The binder covered a largely helical surface on a bacterial HepT-like domain-containing protein, where exposed hydrophobic side chains lay among polar and charged ones. All structures and effects on binding described here were estimates from structure prediction, and none was measured.

Target sequence: MDNKLEAKIANEVSRIDKLLNDSGLLFEVCAAREPDFIEISAAALTLHSFYNGLENIILLIVKNIDGAVEQDSQWHKFLFEQAFKANAKRTALFRADLKEALESYLYFRHFVRHSYGSELDWDRLRPLVEKIREVWDATKADLNNFRQNN

Starting binder: SSDLDKLFKEFVFEIMKLMDSRDEFESDEEFQSKLIEIMLRYLPRFEKALKKMEDPAERERFEKYLGLIEKLVKFLMSSSN

Structure prediction before any mutation:
Amino acid sequence: MDNKLEAKIANEVSRIDKLLNDSGLLFEVCAAREPDFIEISAAALTLHSFYNGLENIILLIVKNIDGAVEQDSQWHKFLFEQAFKANAKRTALFRADLKEALESYLYFRHFVRHSYGSELDWDRLRPLVEKIREVWDATKADLNNFRQNN
Amino acid sequence: SSDLDKLFKEFVFEIMKLMDSRDEFESDEEFQSKLIEIMLRYLPRFEKALKKMEDPAERERFEKYLGLIEKLVKFLMSSSN
């Protein structure tokens, strides 16, 4: 993997680290008690931003190693699936046991897109908020292995 | 207050909707321009709501979440490339 691509991936990882660190107090409040409407709204934006940052990393790798990515209505799902597939040019980015956890963040993004203004509640957000640090740590570990082997 | 709750919800959904349509923009500058437009519409309304708040503890809590939102917006502004 060339140095320019590596630097871009490292920068995106650092940006996601900062995103979750900046949201740390919010996550502590959500863990201690049921969050209010403002806190739920901020959490939703944080969850959405998290997946967006992760998707940027996947896009960087797929675009620069695999080739052009068509931006049709299914490209978000296409990129997600590519993260778990090897090809002649690279290994898979993430191990298969991470797929279900990461897919739940993609699914939340799809849900928000089609239920704007009506269905944002804590029961839907809570499992995502509770697991986000664990999921990101596991994702970073897999990314580090990928960066060392490709 | 309920006015602030509604305002915060509207703002967050405007931002998330913009993020979902990111790939429909011709350039990063066009996306960033739309994000700034949303900020310009909502920041004066947040400032007005803050000036009306009588409870200092509630004002401080709201200011903390505005600070977090500003950091999230900065994250979004820097996500091009």

The binder's first helix ran from target Phe37 past Leu45 and His48 to Trp75, while its third helix reached from target Asp36 to Arg15. Each step edited the current lead, initially this starting design, and was compared with it.

Step 1 combined p.Phe8Leu, p.Phe13Ala and p.Leu72Phe and was predicted to bind worse. In the first helix, residue 8 moved from target Ile38 and Ser41 to Phe37, and residue 13 from Gly117 and Leu120 to Tyr116. In the third, residue 72 kept target Leu45 but traded Leu19 for Ser49. The whole pose shifted, obscuring individual effects.

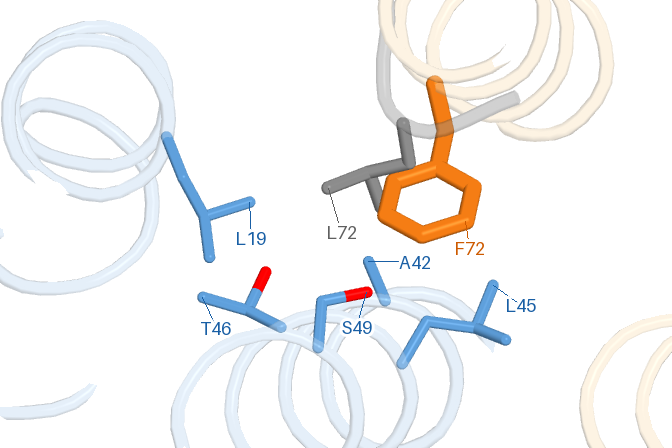
Binder edit p.Leu72Phe near target Leu19, Leu45 and Ser49, with the old side chain gray, the new one orange and target residues blue. Here and below, any dashes link polar atoms that lie close in one sampled model; the text goes by what most predictions agree on, which may be fewer bonds.

Step 2, p.Glu10Met with p.Val12Ile, ranked lower. Residue 10 had no stable target contact in either form, and the larger Ile12 rested on target Ser41 just as valine had. These contacts did not explain the decline.

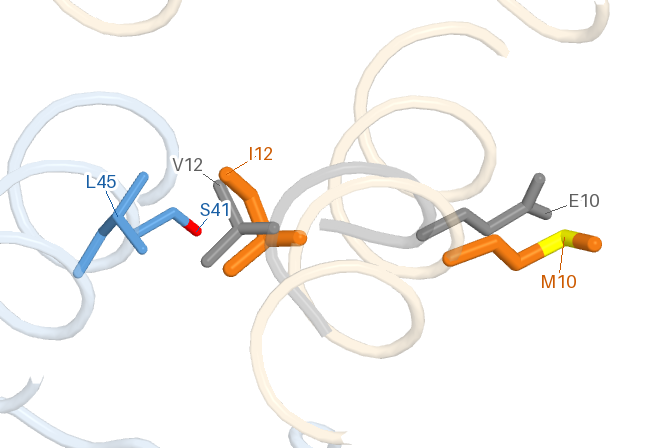
Binder edits p.Val12Ile and p.Glu10Met, with target Ser41 and Leu45.

In step 3, p.Phe8Ser alone was predicted to strengthen binding and became the current lead. The ring had lain against target Ile38 and Ser41, which serine only grazed. Improvement despite reduced contact suggested that a bulky group there hindered the seating of the first helix.

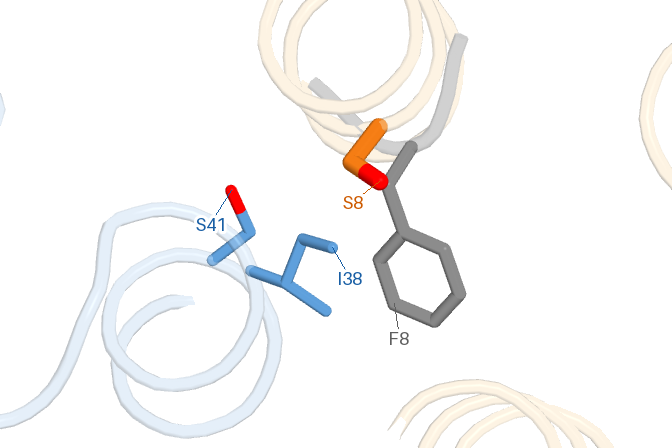
Binder edit p.Phe8Ser beside target Ile38 and Ser41.

Step 4 introduced p.Ser8Gly, p.Asp23Glu and p.Lys71Arg and scored far below the current lead. Gly8 only brushed target Phe37. The longer Glu23 lost aspartate's hydrogen bond and packing with target Trp75, and Arg71 scarcely reached target Asp22, against which lysine had rested. Either the loosened contacts or glycine's tendency to destabilize helices could have contributed.

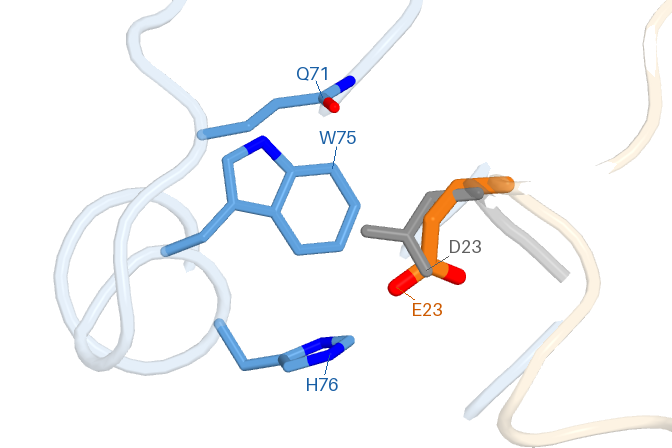
Binder edit p.Asp23Glu with target Gln71, Trp75 and His76.

Step 5, p.Phe13Asn, was predicted to bind more weakly. Phenylalanine had covered target Tyr116 and Gly117, whereas asparagine made only glancing contact. A short polar side chain was probably a poor cover for this patch.

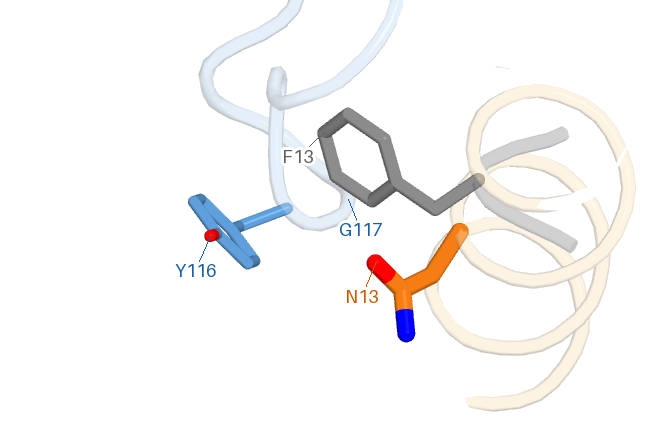
Binder edit p.Phe13Asn near target Tyr116 and Gly117, with the old binder laid onto the new pose.

In step 6, p.Phe75Asp ranked lower. This third-helix phenylalanine had packed against target Arg15, Leu19 and Ser49, its backbone hydrogen-bonding to Arg15. Aspartate gave these up for a salt bridge with target Lys18, close to the like-charged Asp22, and binder Ser78 also lost its bond to Arg15. The ion pair apparently could not replace the ring's packing.

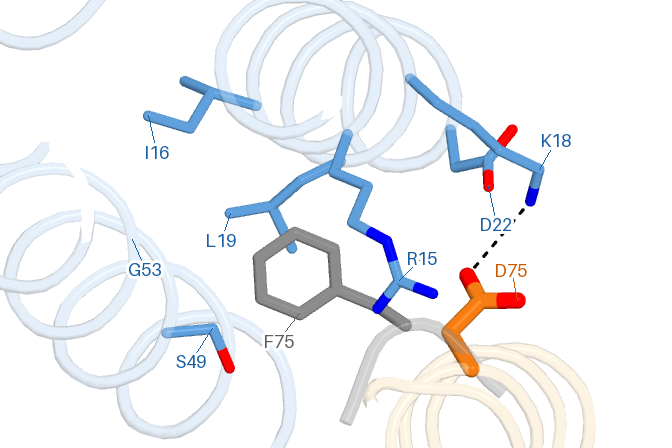
Binder edit p.Phe75Asp among target Arg15, Lys18, Leu19, Asp22 and Ser49.

Step 7 paired p.Leu72Asn with p.Ser80His, was predicted to bind more tightly, and became the current lead. Asn72 kept leucine's contact with target Leu45 and added hydrogen bonds to Thr46 and Ser49, whose hydroxyls suit a compact amide. Residue 80, in the terminal loop, merely went from grazing target Glu12 to grazing Asn56. The new bonds were the likelier explanation, although neither edit was tested alone.

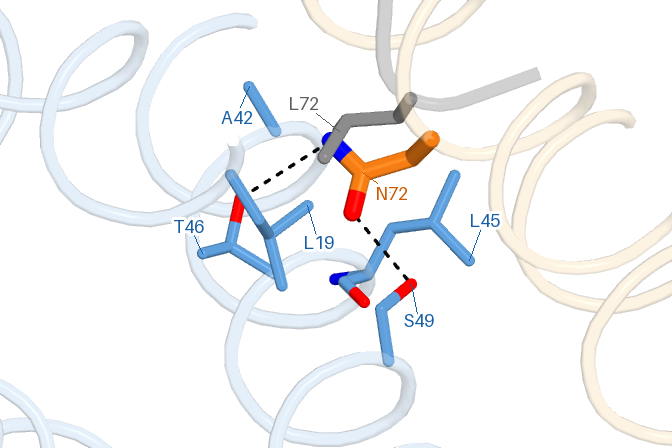
Binder edit p.Leu72Asn beside target Leu45, Thr46 and Ser49.

Step 8, p.Phe13Met, ranked about level with the current lead and was not retained. Methionine lay against target Ser118 and Leu120 in place of Gly117. Set beside the asparagine result, this suggested that hydrophobic bulk mattered more here than aromaticity.

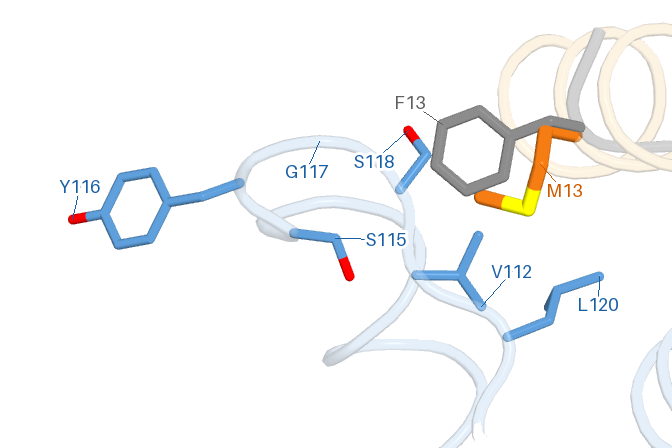
Binder edit p.Phe13Met with target Gly117, Ser118 and Leu120.

Step 9, p.Phe62Ile with p.Asn72Lys, was predicted to bind far worse. In the third helix, Ile62 still touched target Ile38. Lys72 kept target Leu45 and Thr46 but hydrogen-bonded to Ser23 instead of Ser49, and binder Ile15 and Met19 lost their packing on target Leu45 and His48, respectively. A long, charged side chain may have fitted this site poorly, though the edit at 62 could have shared responsibility.

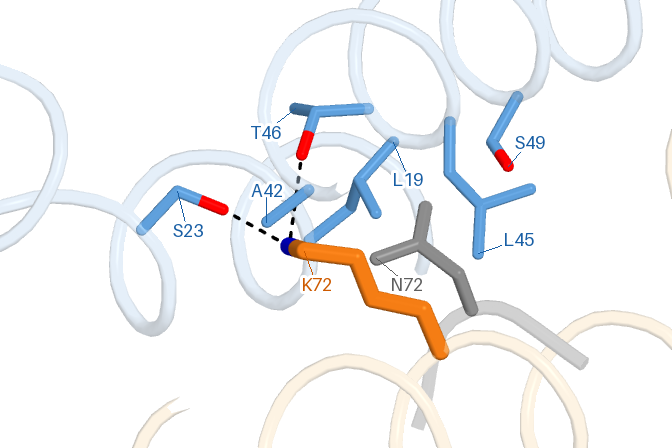
Binder edit p.Asn72Lys among target Ser23, Leu45, Thr46 and Ser49.

Step 10 combined p.Met19Ser, p.Arg61Lys and p.His80Lys, scored far above the current lead, and replaced it. In the first helix, Ser19 preserved methionine's contact with target His48 and added a hydrogen bond to it. Lys61 kept the salt bridge to target Asp36, lost the one to Glu39, and remained near the like-charged Arg33. Residue 80 still only skimmed target Asn56. Elsewhere, binder Lys9 gained a bond to the target's Leu120 backbone and binder Phe13 reached target Phe111. The small hydroxyl beside His48 plausibly let the helix settle, but no edit was isolated.

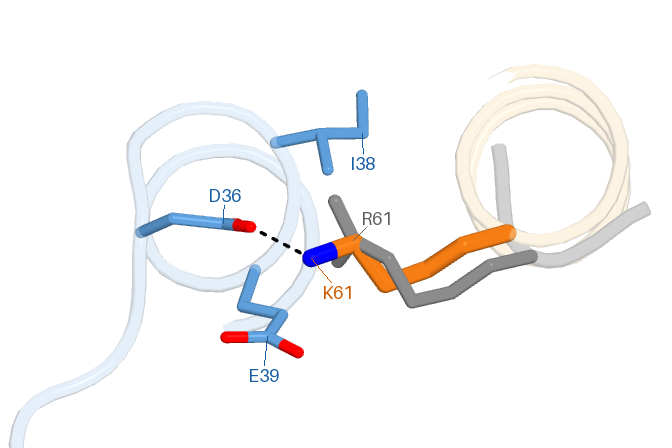
Binder edit p.Arg61Lys near target Asp36, Ile38 and Glu39.

Step 11, p.Ser21Ala, left predicted binding essentially unchanged and was not kept. Neither side chain at this first-helix position made lasting contact with the target.

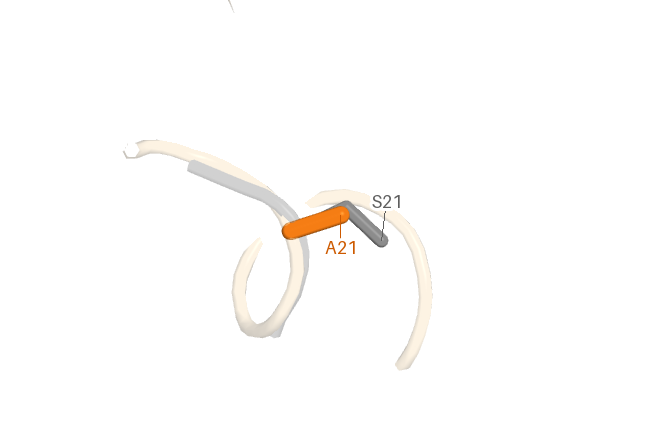
Binder edit p.Ser21Ala, with no target residue close enough to be drawn.

In step 12, p.Lys17Asp scored about the same as the current lead, which stayed in place. Lysine, in the first helix, had lain on target Val112 and hydrogen-bonded to the Ser115 backbone, while aspartate held no stable contact. Those interactions therefore appeared dispensable.

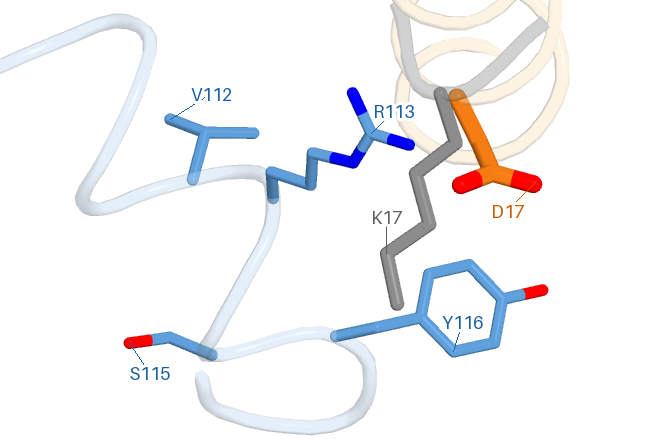
Binder edit p.Lys17Asp near target Val112, Arg113, Ser115 and Tyr116.

Step 13 brought together p.Leu4Tyr, p.Lys17Tyr and p.Phe75Leu and ranked far lower. Near the start of the first helix, residue 4 lost target Phe37. Tyr17 lost the bond to target Ser115 and only brushed Val112 and Arg113. Leu75 retained the backbone bond to target Arg15 but packed only against Leu19, whereas phenylalanine had also covered Arg15, Ile16, Ser49 and Gly53. Underfilling that site was a plausible cause, in keeping with step 6, though the edits were not separated.

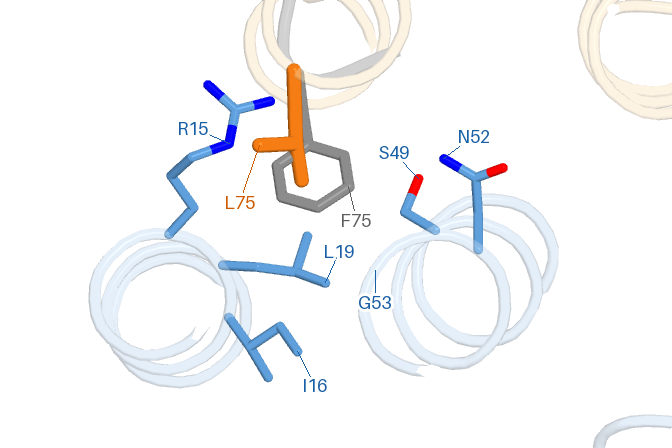
Binder edit p.Phe75Leu among target Arg15, Ile16, Leu19, Ser49 and Gly53.

Step 14, comprising p.Phe62Met, p.Ile69Ser and p.Lys80Glu, was predicted to weaken binding greatly. The variant could not be placed reliably on the target, so its contacts were unknown. In the current lead, Phe62 lay against target Phe37 and Ile38, Ile69 against Ala42 and Leu45, and Lys80 just reached Asn56. Removing hydrophobic bulk from the third helix may have undermined the interface.

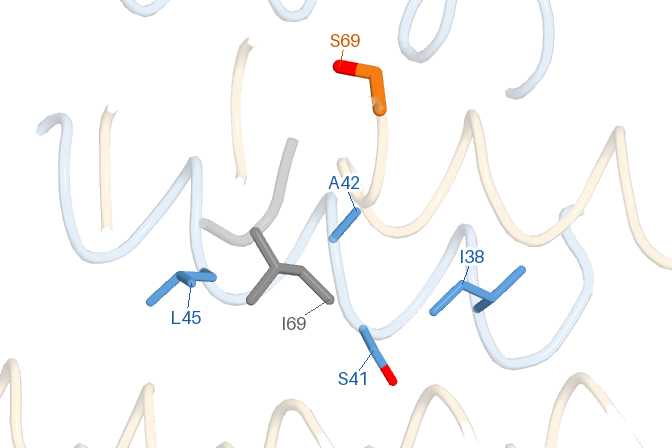
Binder edit p.Ile69Ser near target Ala42 and Leu45, with the variant laid onto the earlier design's pose.

In step 15, p.Ile15Leu with p.Ile38Leu was predicted to bind worse. Binder residue 15 remained against target Leu45, and binder residue 38, in the second helix, stayed off the interface. Binder Leu4 and Phe62 both lost target Phe37, hinting at subtle repacking, but the edited residues' own contacts offered no explanation.

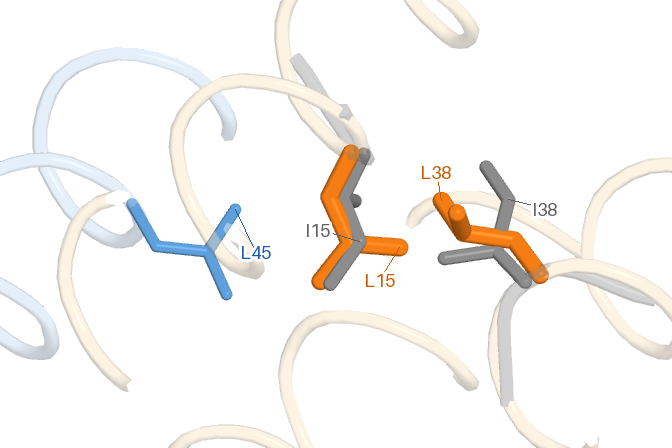
Binder edits p.Ile15Leu and p.Ile38Leu, with target Leu45.

Step 16 introduced p.Met16Ser, p.Ser19Tyr and p.Phe75Gln and scored far below the current lead, with no dependable binding arrangement. Met16, in the first helix, had nestled among target Ala44, Leu45, His48, Phe108 and Val112. Making it and Phe75 polar probably removed important hydrophobic packing, while tyrosine may have crowded target His48. Their separate effects could not be resolved.

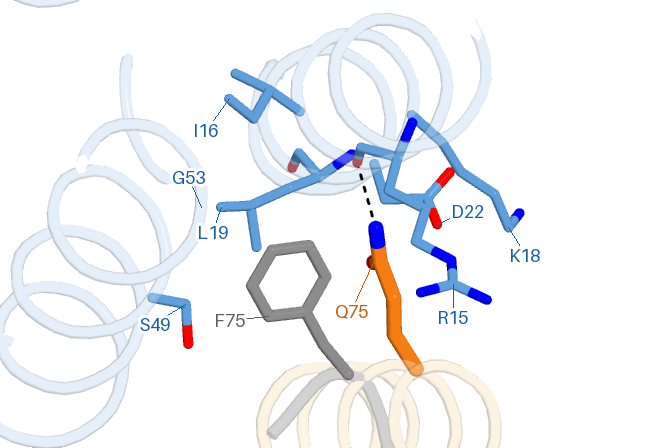
Binder edit p.Phe75Gln with target Arg15, Ile16, Leu19, Ser49 and Gly53.

Step 17, p.Lys17Gln with p.Ser19Gln, was predicted to bind much more weakly. Gln17 kept the bond to the target's Ser115 backbone but left Val112. Gln19 still touched target His48 but hydrogen-bonded to Asn52 instead, and binder Lys9 lost its hold on target Gly117 and Leu120. Since position 17 had tolerated aspartate, the longer side chain at 19 was the likelier cause.

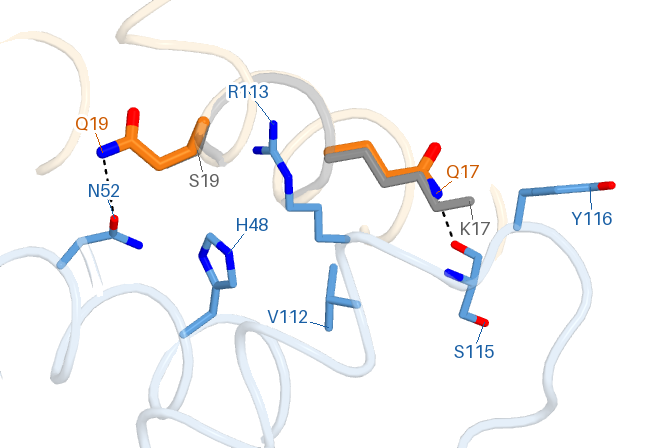
Binder edits p.Ser19Gln and p.Lys17Gln with target His48, Asn52, Val112 and Ser115.

The best design overall came from step 10 and carried p.Phe8Ser, p.Met19Ser, p.Arg61Lys, p.Leu72Asn and p.Ser80Lys relative to the start. It ranked far higher than the starting binder, and its interface was predicted with confidence.

Final binder: SSDLDKLSKEFVFEIMKLSDSRDEFESDEEFQSKLIEIMLRYLPRFEKALKKMEDPAEREKFEKYLGLIEKNVKFLMSSKN

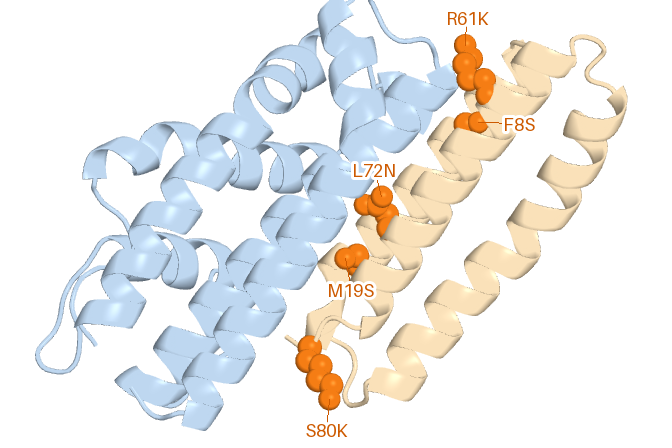
The whole final complex, with the target pale blue, the binder pale orange and side chains that differ from the start as orange spheres.

The predictions favored a binder with large hydrophobic side chains at position 13, over the target stretch from Phe111 to Leu120, and at 75, where phenylalanine spanned target Arg15, Leu19 and Gly53. Binder Met16, Phe62 and Ile69 covered the surface around target Leu45 and Ile38, although they were only ever edited in combination. Compact polar residues were preferred elsewhere: serine at 8 near target Ser41 and, on evidence from combined edits, serine at 19 against His48 and asparagine at 72 against Ser49. Binder Asp20, pairing with target Arg109 and Arg113, Asp23 at target Trp75, and Lys61 at target Asp36 supplied further polar contacts, while positions 17 and 21 tolerated the single edits tried. The predictions argued against short polar residues at 13 or 75, an aromatic ring at 8 and, less certainly, long or bulky side chains at 19 and 72.